Editing a nanobody against a Flavobacteriaceae OmpA-like domain

The target was an OmpA-like domain-containing protein from Flavobacteriaceae, possibly a single domain of it. The site spanned helices, strands and nearby loops.

Target sequence: MYFDFDRYNIRKDAAVELAKILVAMEEYPEIVINIESHTDQRGSEEYNEILSAKRAASTRSWLIENGIAVERLTAKGYGESQPLINCNEGDCSDDDHQLNRRSVFLVQE

Starting nanobody (VHH, 123 residues): QVQLQESGGGLVQAGGSLRLSCTASGRTSSLWLMGWFRQAPGKEREFVATVGSYSGSTDYADSVKGRFTISRDNAKNTVYLQMNSLKPEDTAVYYCAAPRSITIGGPNYPDYWGQGTQVTVSS

A model of the two together, with the target as the first chain:
Amino acid sequence: MYFDFDRYNIRKDAAVELAKILVAMEEYPEIVINIESHTDQRGSEEYNEILSAKRAASTRSWLIENGIAVERLTAKGYGESQPLINCNEGDCSDDDHQLNRRSVFLVQE
Amino acid sequence: QVQLQESGGGLVQAGGSLRLSCTASGRTSSLWLMGWFRQAPGKEREFVATVGSYSGSTDYADSVKGRFTISRDNAKNTVYLQMNSLKPEDTAVYYCAAPRSITIGGPNYPDYWGQGTQVTVSS
């Protein structure tokens, strides 16, 4: 069973959600964020590794362009290697694949 | 680490009101969302309400919209759940919860949970 805080408002506007992250980093200047991007398990592993790396890097670049210091941000793509639900041999719906397509923003310890 | 402590549960008559509190301690600057879940006897734990720690934006389960209000006091690292027009169906253990990250595109699963506080609504 998955619990989802924002199931009602998620994905209406990714730019709005990213802007909330920007505001938080501005208000709390000590926060360092690791950006981790993931794909679903469709397509080749190599393609998905490249795609997720580009997504993470683009997200990082957007934050830098909006004023966040480069040393406060890391970016890494994981391709399809860390799914929330494993679809390689199962019956996954489009909604299941969507669970795996995500970017995670972690406060560095 | 983050610790979450609930308070304010109890026994209340149908139609009544109750206010729950959840105080966070530890590395609270890492908490981007805080919210409430509940679990009734024999049922699965379900989402109730959430509030953004930085944005202040709120969201509610359909079953509580118009009756419950979530709010925050950042100076006290505390989130409140004001529960009005309570029904026997609201009887449950209420849990404060928070994820350790914020996720765009996918779900925000809680990583931190309080111990829970019992709310009982009598007819």
């Amino acid at each position: 069973m998955y619990f989802d805080f924002d199931r009602y408002n998620i994905r209406k506007d990714a730019a709005v959600e990213l802007a909330k992250i920007l505001v938080a980093m501005e208000e709390y200047p000590e926060i360092v964020i690791n950006i981790e991007s993931h794909t679903d398990q469709r397509g080749s592993e190599e393609y998905n590794e490249i795609l997720s790396a580009k997504r993470a890097a683009s997200t990082r670049s957007w934050l830098i362009e909006n004023g966040i210091a480069v040393e406060r941000l890391t970016a890494k793509g994981y391709g399809e290697s860390q799914p929330l639900i494993n679809c390689n041999e199962g019956d996954c719906s489009d909604d299941d694949h969507q669970l795996n397509r995500r970017s995670v923003f972690l406060v560095q310890e | 680490q983050v610790q979450l402590q609930e308070s304010g549960g109890g026994l209340v008559q149908a139609g009544g009101s109750l206010r729950l509190s959840c105080t966070a301690s530890g590395r609270t600057s890492s908490l981007w969302l805080m919210g409430w879940f509940r679990q009734a006897p024999g049922k699965e734990r379900e989402f109730v309400a959430t509030v953004g720690s930085y944005s202040g934006s709120t969201d509610y389960a359909d079953s509580v919209k118009g009756r419950f209000t979530i709010s925050r006091d950042n100076a006290k690292n505390t989130v409140y759940l004001q529960m009005n027009s309570l029904k026997p169906e609201d009887t449950a253990v209420y849990y404060c919860a928070a994820p350790r990250s914020i996720t765009i595109g996918g779900p925000n699963y809680p990583d931190y949970w309080g111990q829970g506080t019992q709310v009982t609504v009598s007819s």

Every structure and outcome here was predicted by modeling, and none was tested experimentally. Numbering runs sequentially along each chain, not by an antibody scheme.

At the start, binder I102 and I104 in CDR3 formed backbone hydrogen bonds with target F105 and S103, respectively. In CDR1, W32 lay against target I21, A24, I33 and V107, while Y54 in CDR2 met target A24 and Y28.

Trial 1. When introduced into the starting binder, S30T/L33I/P99A improved predicted binding. In CDR1, S30 had touched target V107, whereas T30 rested against E109. Binder positions 33 (CDR1) and 99 (CDR3) had no lasting target contact before or after. Binder Y54 also traded target A24 for I31 and V107. That hydrophobic packing may have helped, but no single edit could be credited. All three were carried forward as the working design.

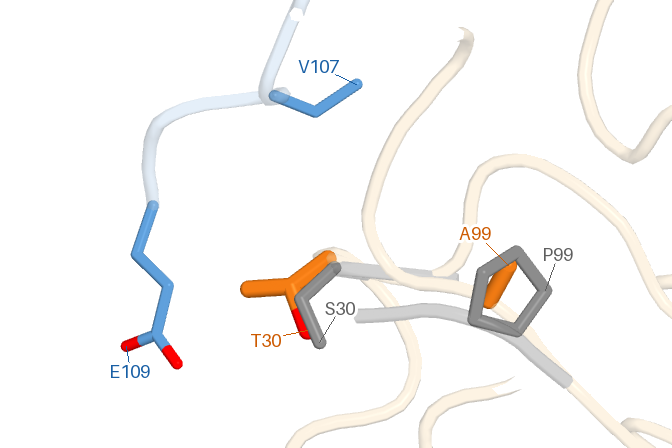
S30T and P99A near target V107 and E109, with the old binder laid onto the new pose, old side chains gray, new ones orange and target residues blue. The close-ups each come from a single predicted structure, whose polar contacts are dashed; the text follows the consensus of the predictions, so the two can differ.

Trial 2. Modeling suggested that, upon T30I, the binder roughly retained its affinity. Threonine and isoleucine both leaned on target E109, so the hydroxyl appeared dispensable in this setting. The working design kept T30.

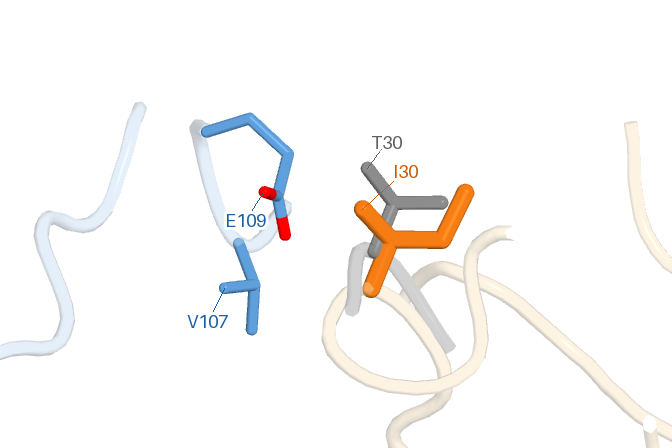
T30I beside target V107 and E109.

Trial 3. The R100I/I102L/I104W variant was assessed, and its predicted binding was far weaker than that of the working design. In CDR3, R100 had contacted target L106, I102 had touched target I21, and I104 had nestled among target A14, E17, L18 and F105. The variant could not be placed reliably, so its contacts were unknown. Tryptophan may have been too large for that niche, though either accompanying edit could have contributed.

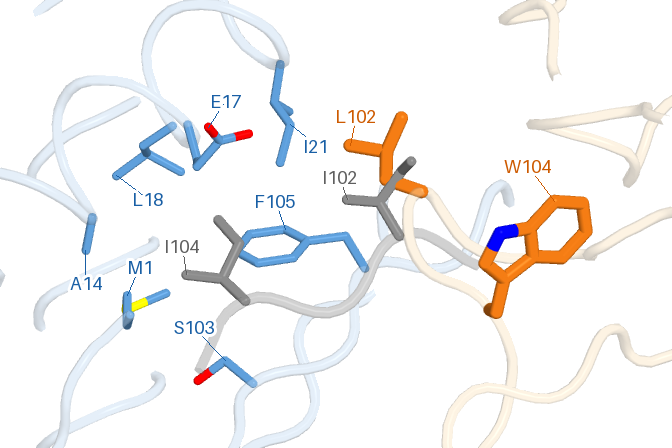
I102L and I104W laid onto the earlier pose, near target A14, E17, L18, I21 and F105.

Trial 4. T30Y/S101L/I104F greatly weakened predicted binding and left no dependable pose. Beforehand, binder T30 had met target E109, S101 in CDR3 had met target L106, and I104 had sat between a target helix and strand. All three replacements added bulk, making crowding plausible without showing where it arose.

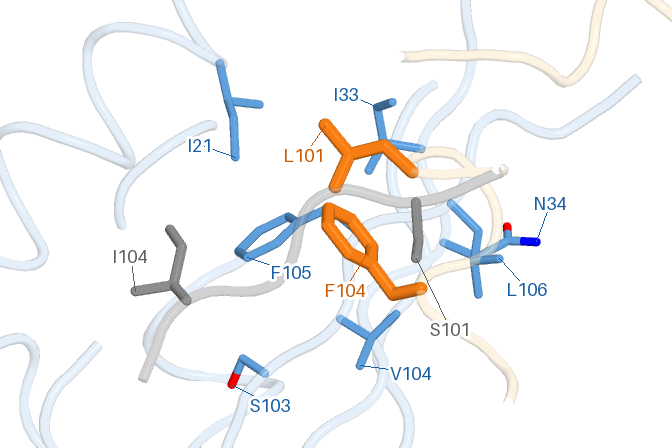
I104F and S101L laid onto the earlier pose, near target I21, I33, F105 and L106.

Trial 5. Within the binder, the I104H change sharply decreased predicted affinity. No credible pose emerged, and this time one edit was responsible. Histidine's flat, polar ring probably could not replace a branched aliphatic side chain against the nonpolar surfaces of target A14, L18 and F105.

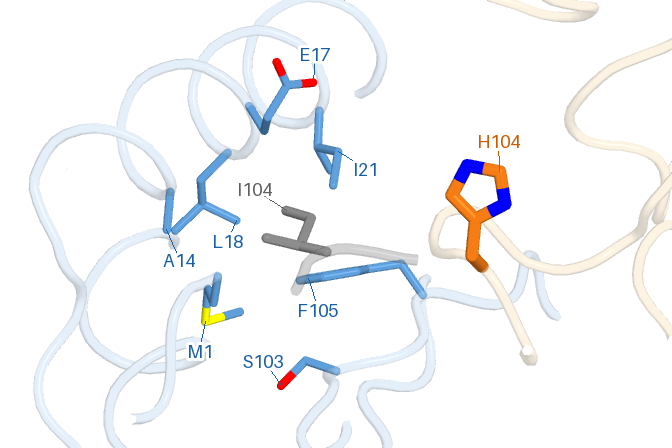
I104H laid onto the earlier pose, among target A14, E17, L18 and F105.

Trial 6. Introducing R27K/Y54R/G106D severely impaired modeled binding, leaving the pose uncertain. R27 in CDR1 had formed a salt bridge with target E109, binder Y54 had covered target Y28, I31 and V107, and G106 in CDR3 had grazed target L99, R101 and R102. Lysine preserved the positive charge, so putting arginine on a hydrophobic patch or losing the glycine seemed likelier causes, though the trial did not separate them.

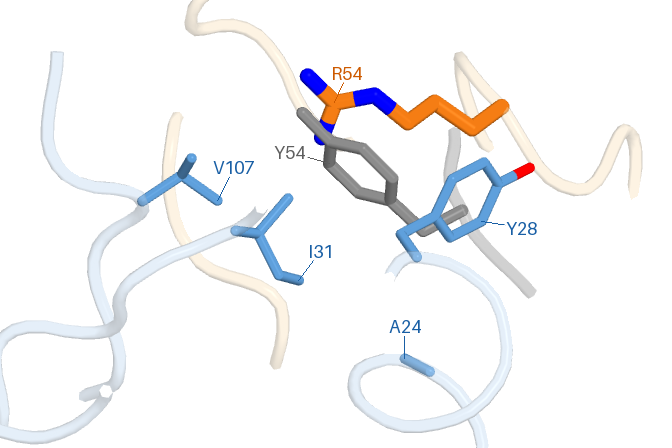
Y54R beside target A24, Y28, I31 and V107.

Trial 7. Modeling suggested that, upon I104E, the binder lost much of its affinity. It adopted a different pose, in which E104 only brushed target E17. The packing against target A14, L18 and F105 was gone, as was the backbone hydrogen bond to S103. A carboxylate was probably costly to bury there, particularly beside another glutamate.

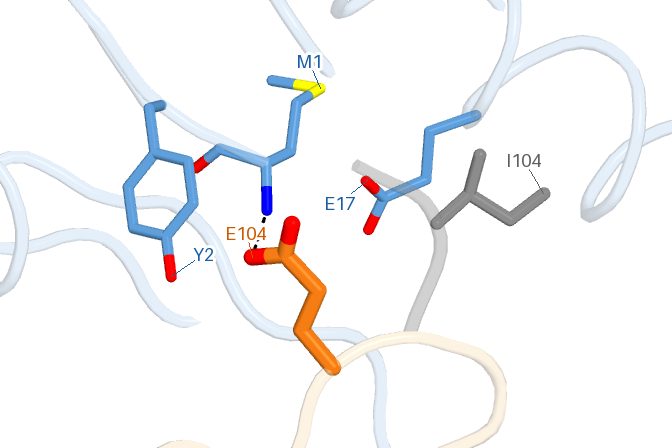
I104E near target M1, Y2 and E17, with the old binder laid onto the new pose.

Trial 8. For the T103N variant, computed binding was far weaker than that of the working design. T103 had rested against target R102, between the two CDR3 residues paired with the target strand, and the variant had no trustworthy placement. Beta-branched threonine favors an extended backbone more than asparagine does, so the edit may have undermined that pairing.

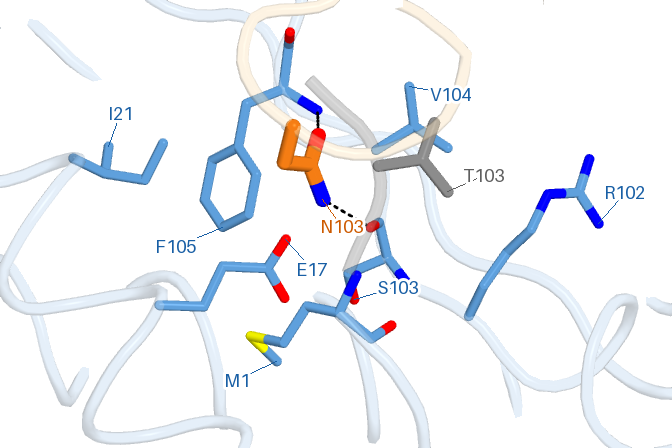
T103N beside target R102, S103, V104 and F105.

Trial 9. R27Y weakened predicted binding. Tyrosine still lay against target E109 but, being uncharged, could not keep the salt bridge. The pose shifted, and binder Y54 exchanged target V107 for A24. Losing the charge pair was the simplest explanation, with the altered packing a possible contributor.

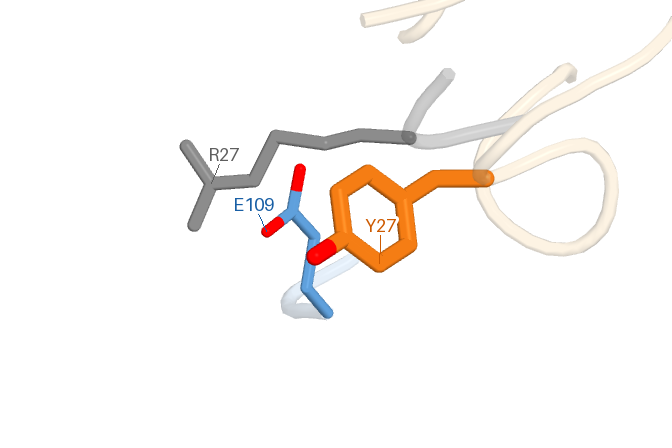
R27Y beside target E109.

Trial 10. Within the binder, the T30S/I33Q/Y54F change decreased predicted affinity. In a shifted pose, binder S30 touched target V107 as well as E109, and F54 added target A24 to the tyrosine's former partners. Binder position 33 still had no steady contact. Binder R100 even gained a backbone hydrogen bond with target V107 and a salt bridge with E109. These added contacts did not explain the decline.

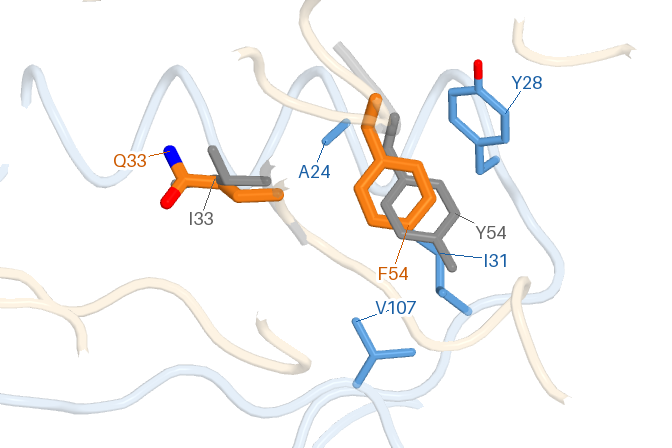
Y54F and I33Q, shown with target A24, Y28, I31 and V107.

Trial 11. When introduced into the working design, S55G improved predicted binding. S55 in CDR2 had made no persistent target contact in that design, and G55 only skimmed target Y28, so direct contact explained little. Glycine may have let the loop bend more comfortably beside binder Y54. The edit was kept, and the working design became S30T/L33I/S55G/P99A.

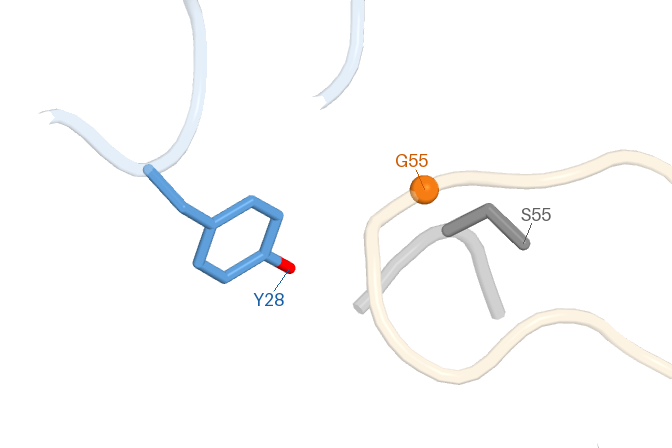
S55G beside target Y28.

Trial 12. Modeling suggested that, upon T30I in this new background, the binder lost a great deal of affinity. Where T30 had met target E109, I30 lay against Y28. Binder R27 lost its salt bridge, and W32 lost both its contact with target I21 and its hydrogen bond to the target F105 backbone. New contacts from binder Y54 to target A24 and binder R100 to target L106 did not compensate. The same edit had been neutral alongside S55, so G55 perhaps allowed isoleucine to draw CDR1 toward another surface.

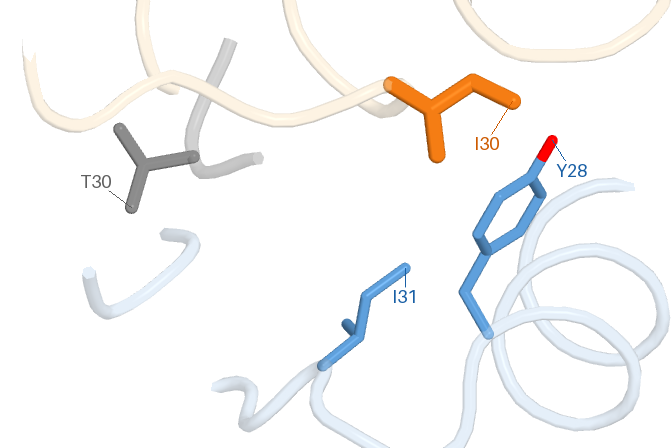
T30I near target Y28 and I31, with the old binder laid onto the new pose.

Trial 13. The T30I/Y54F/A97M variant had predicted binding about on par with the working design. The pose shifted, with binder I30 staying on target E109 and F54 adding target A24. M97 in CDR3 reached target Y8, where alanine had made no steady contact. In the binder framework, F37 gained target D6 and Y8, and R45 formed a salt bridge with D6. Meanwhile, binder W32 lost target A24 and I104 lost target L18. Gains and losses may have balanced, and the edits were not kept.

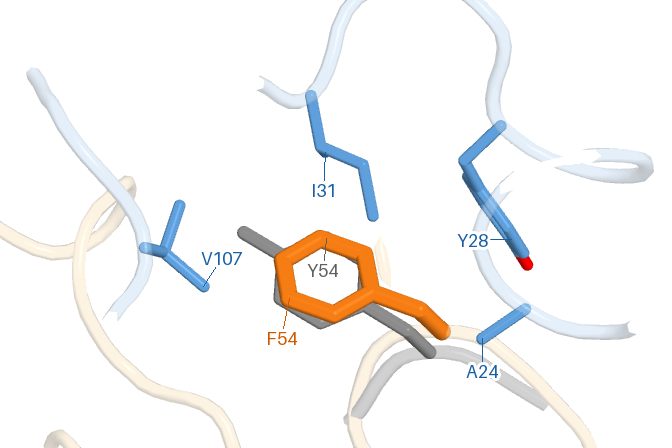
Y54F among target A24, Y28, I31 and V107.

Trial 14. G106W greatly weakened predicted binding, and no reliable pose remained. The glycine had made only glancing contact with target L99, R101 and R102, but light contact need not mean spare room. Tryptophan may have collided with the target or disfavored a CDR3 turn that glycine adopts easily.

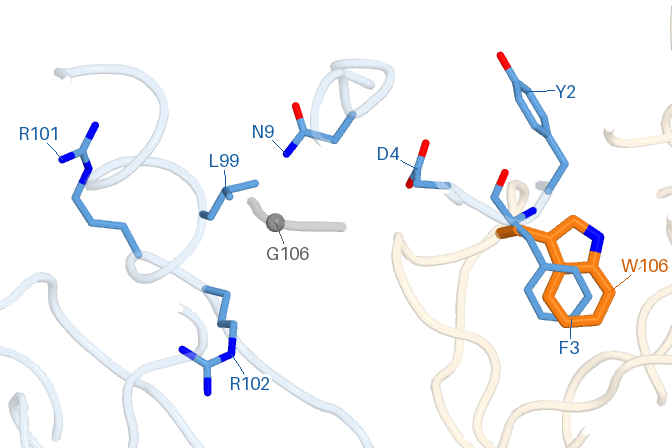
G106W laid onto the earlier pose, near target F3, D4, L99, R101 and R102.

Trial 15. Within the binder, the I102M change steeply decreased computed affinity. I102 had been paired through its backbone with target F105, and the variant could not be positioned with confidence. Methionine offers the same backbone groups and is also hydrophobic, so isoleucine's compact, branched shape may have been what steadied the pairing.

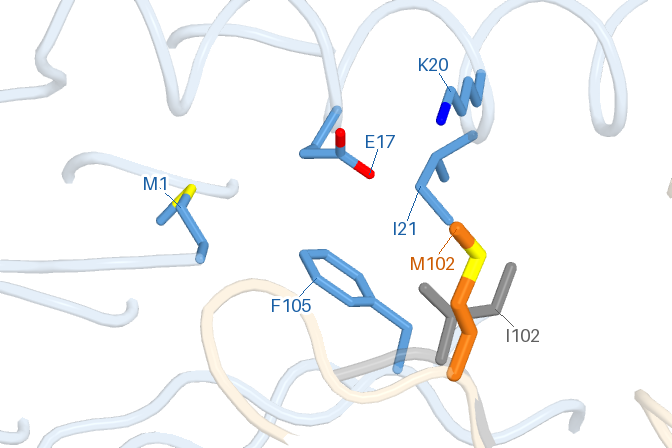
I102M near target E17, K20, I21 and F105.

Trial 16. Introducing I102V/I104S/N108S strongly impaired predicted binding. Binder V102 and S104 kept both backbone hydrogen bonds to the target strand, and V102 also pressed against target F105. However, S104 packed only against target E17, giving up A14, L18 and F105. Further along CDR3, S108 lost the backbone hydrogen bond that N108 had made to target D4, while binder Y109 gained target L84. Strand pairing alone appeared insufficient, although the loss could not be assigned to one edit.

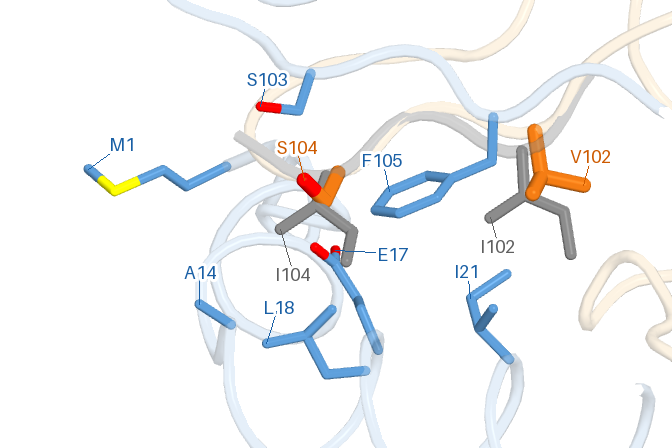
I104S and I102V near target A14, E17, L18, S103 and F105.

Trial 17. Modeling suggested that, upon S101F/I104T/G106R, the binder suffered a large loss of affinity. No convincing pose remained to compare with the old contacts of binder S101 at target L106, I104 in its niche, and G106 near target R101 and R102. Threonine offered less nonpolar surface, phenylalanine added bulk, and arginine brought positive charge toward two target arginines. Any of these could have contributed.

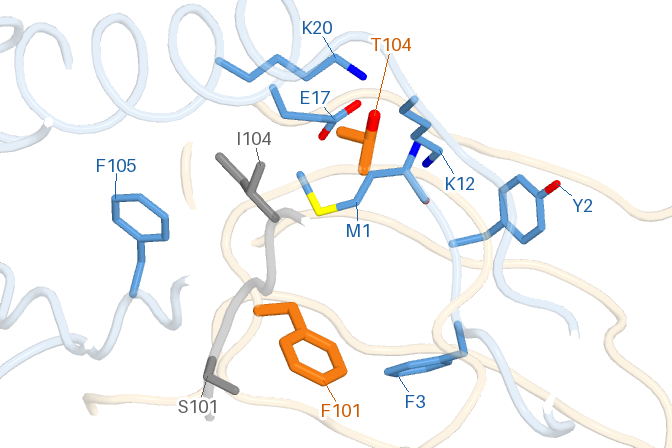
I104T and S101F laid onto the earlier pose, shown with target M1, Y2, F3, E17 and F105.

The best design overall carried S30T/L33I/S55G/P99A, from trials 1 and 11. It was predicted to bind far better than the starting nanobody, and its interface was modeled with confidence.

Final sequence: QVQLQESGGGLVQAGGSLRLSCTASGRTSTLWIMGWFRQAPGKEREFVATVGSYGGSTDYADSVKGRFTISRDNAKNTVYLQMNSLKPEDTAVYYCAAARSITIGGPNYPDYWGQGTQVTVSS

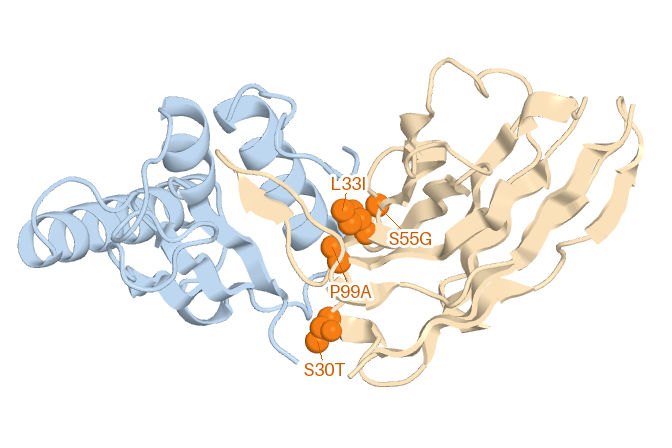
The whole final complex, with the target pale blue, the binder pale orange and the side chains that differ from the start as orange spheres.

Against this target, the predictions favored a CDR3 that paired its backbone with target S103 and F105 and set a branched hydrophobic side chain, I104, among target A14, E17, L18 and F105. They also favored beta-branched I102 and T103 and glycine at binder position 106. Single edits at each of these four positions caused large predicted losses. Around this core, binder S101 met target L106, G105 hydrogen-bonded to target Q98, and P107 covered target L84 and L99. Binder N108, Y109, P110 and framework F37 together engaged the target loop from F3 to F5.

Outside CDR3, the favored design placed positively charged R27 and small T30 beside target E109. Aromatic W32, which was never edited, lay across target I21, A24, I33, F105 and V107. Aromatic Y54 covered target Y28, I31 and V107, with glycine preferred over serine at binder position 55. The predictions argued against polar or charged replacements for binder I104, probably against larger rings there too, and against bulk at 106 or loss of the charge at 27. They favored leaving the CDR3 core intact and making small edits around it, each checked again whenever another position changed.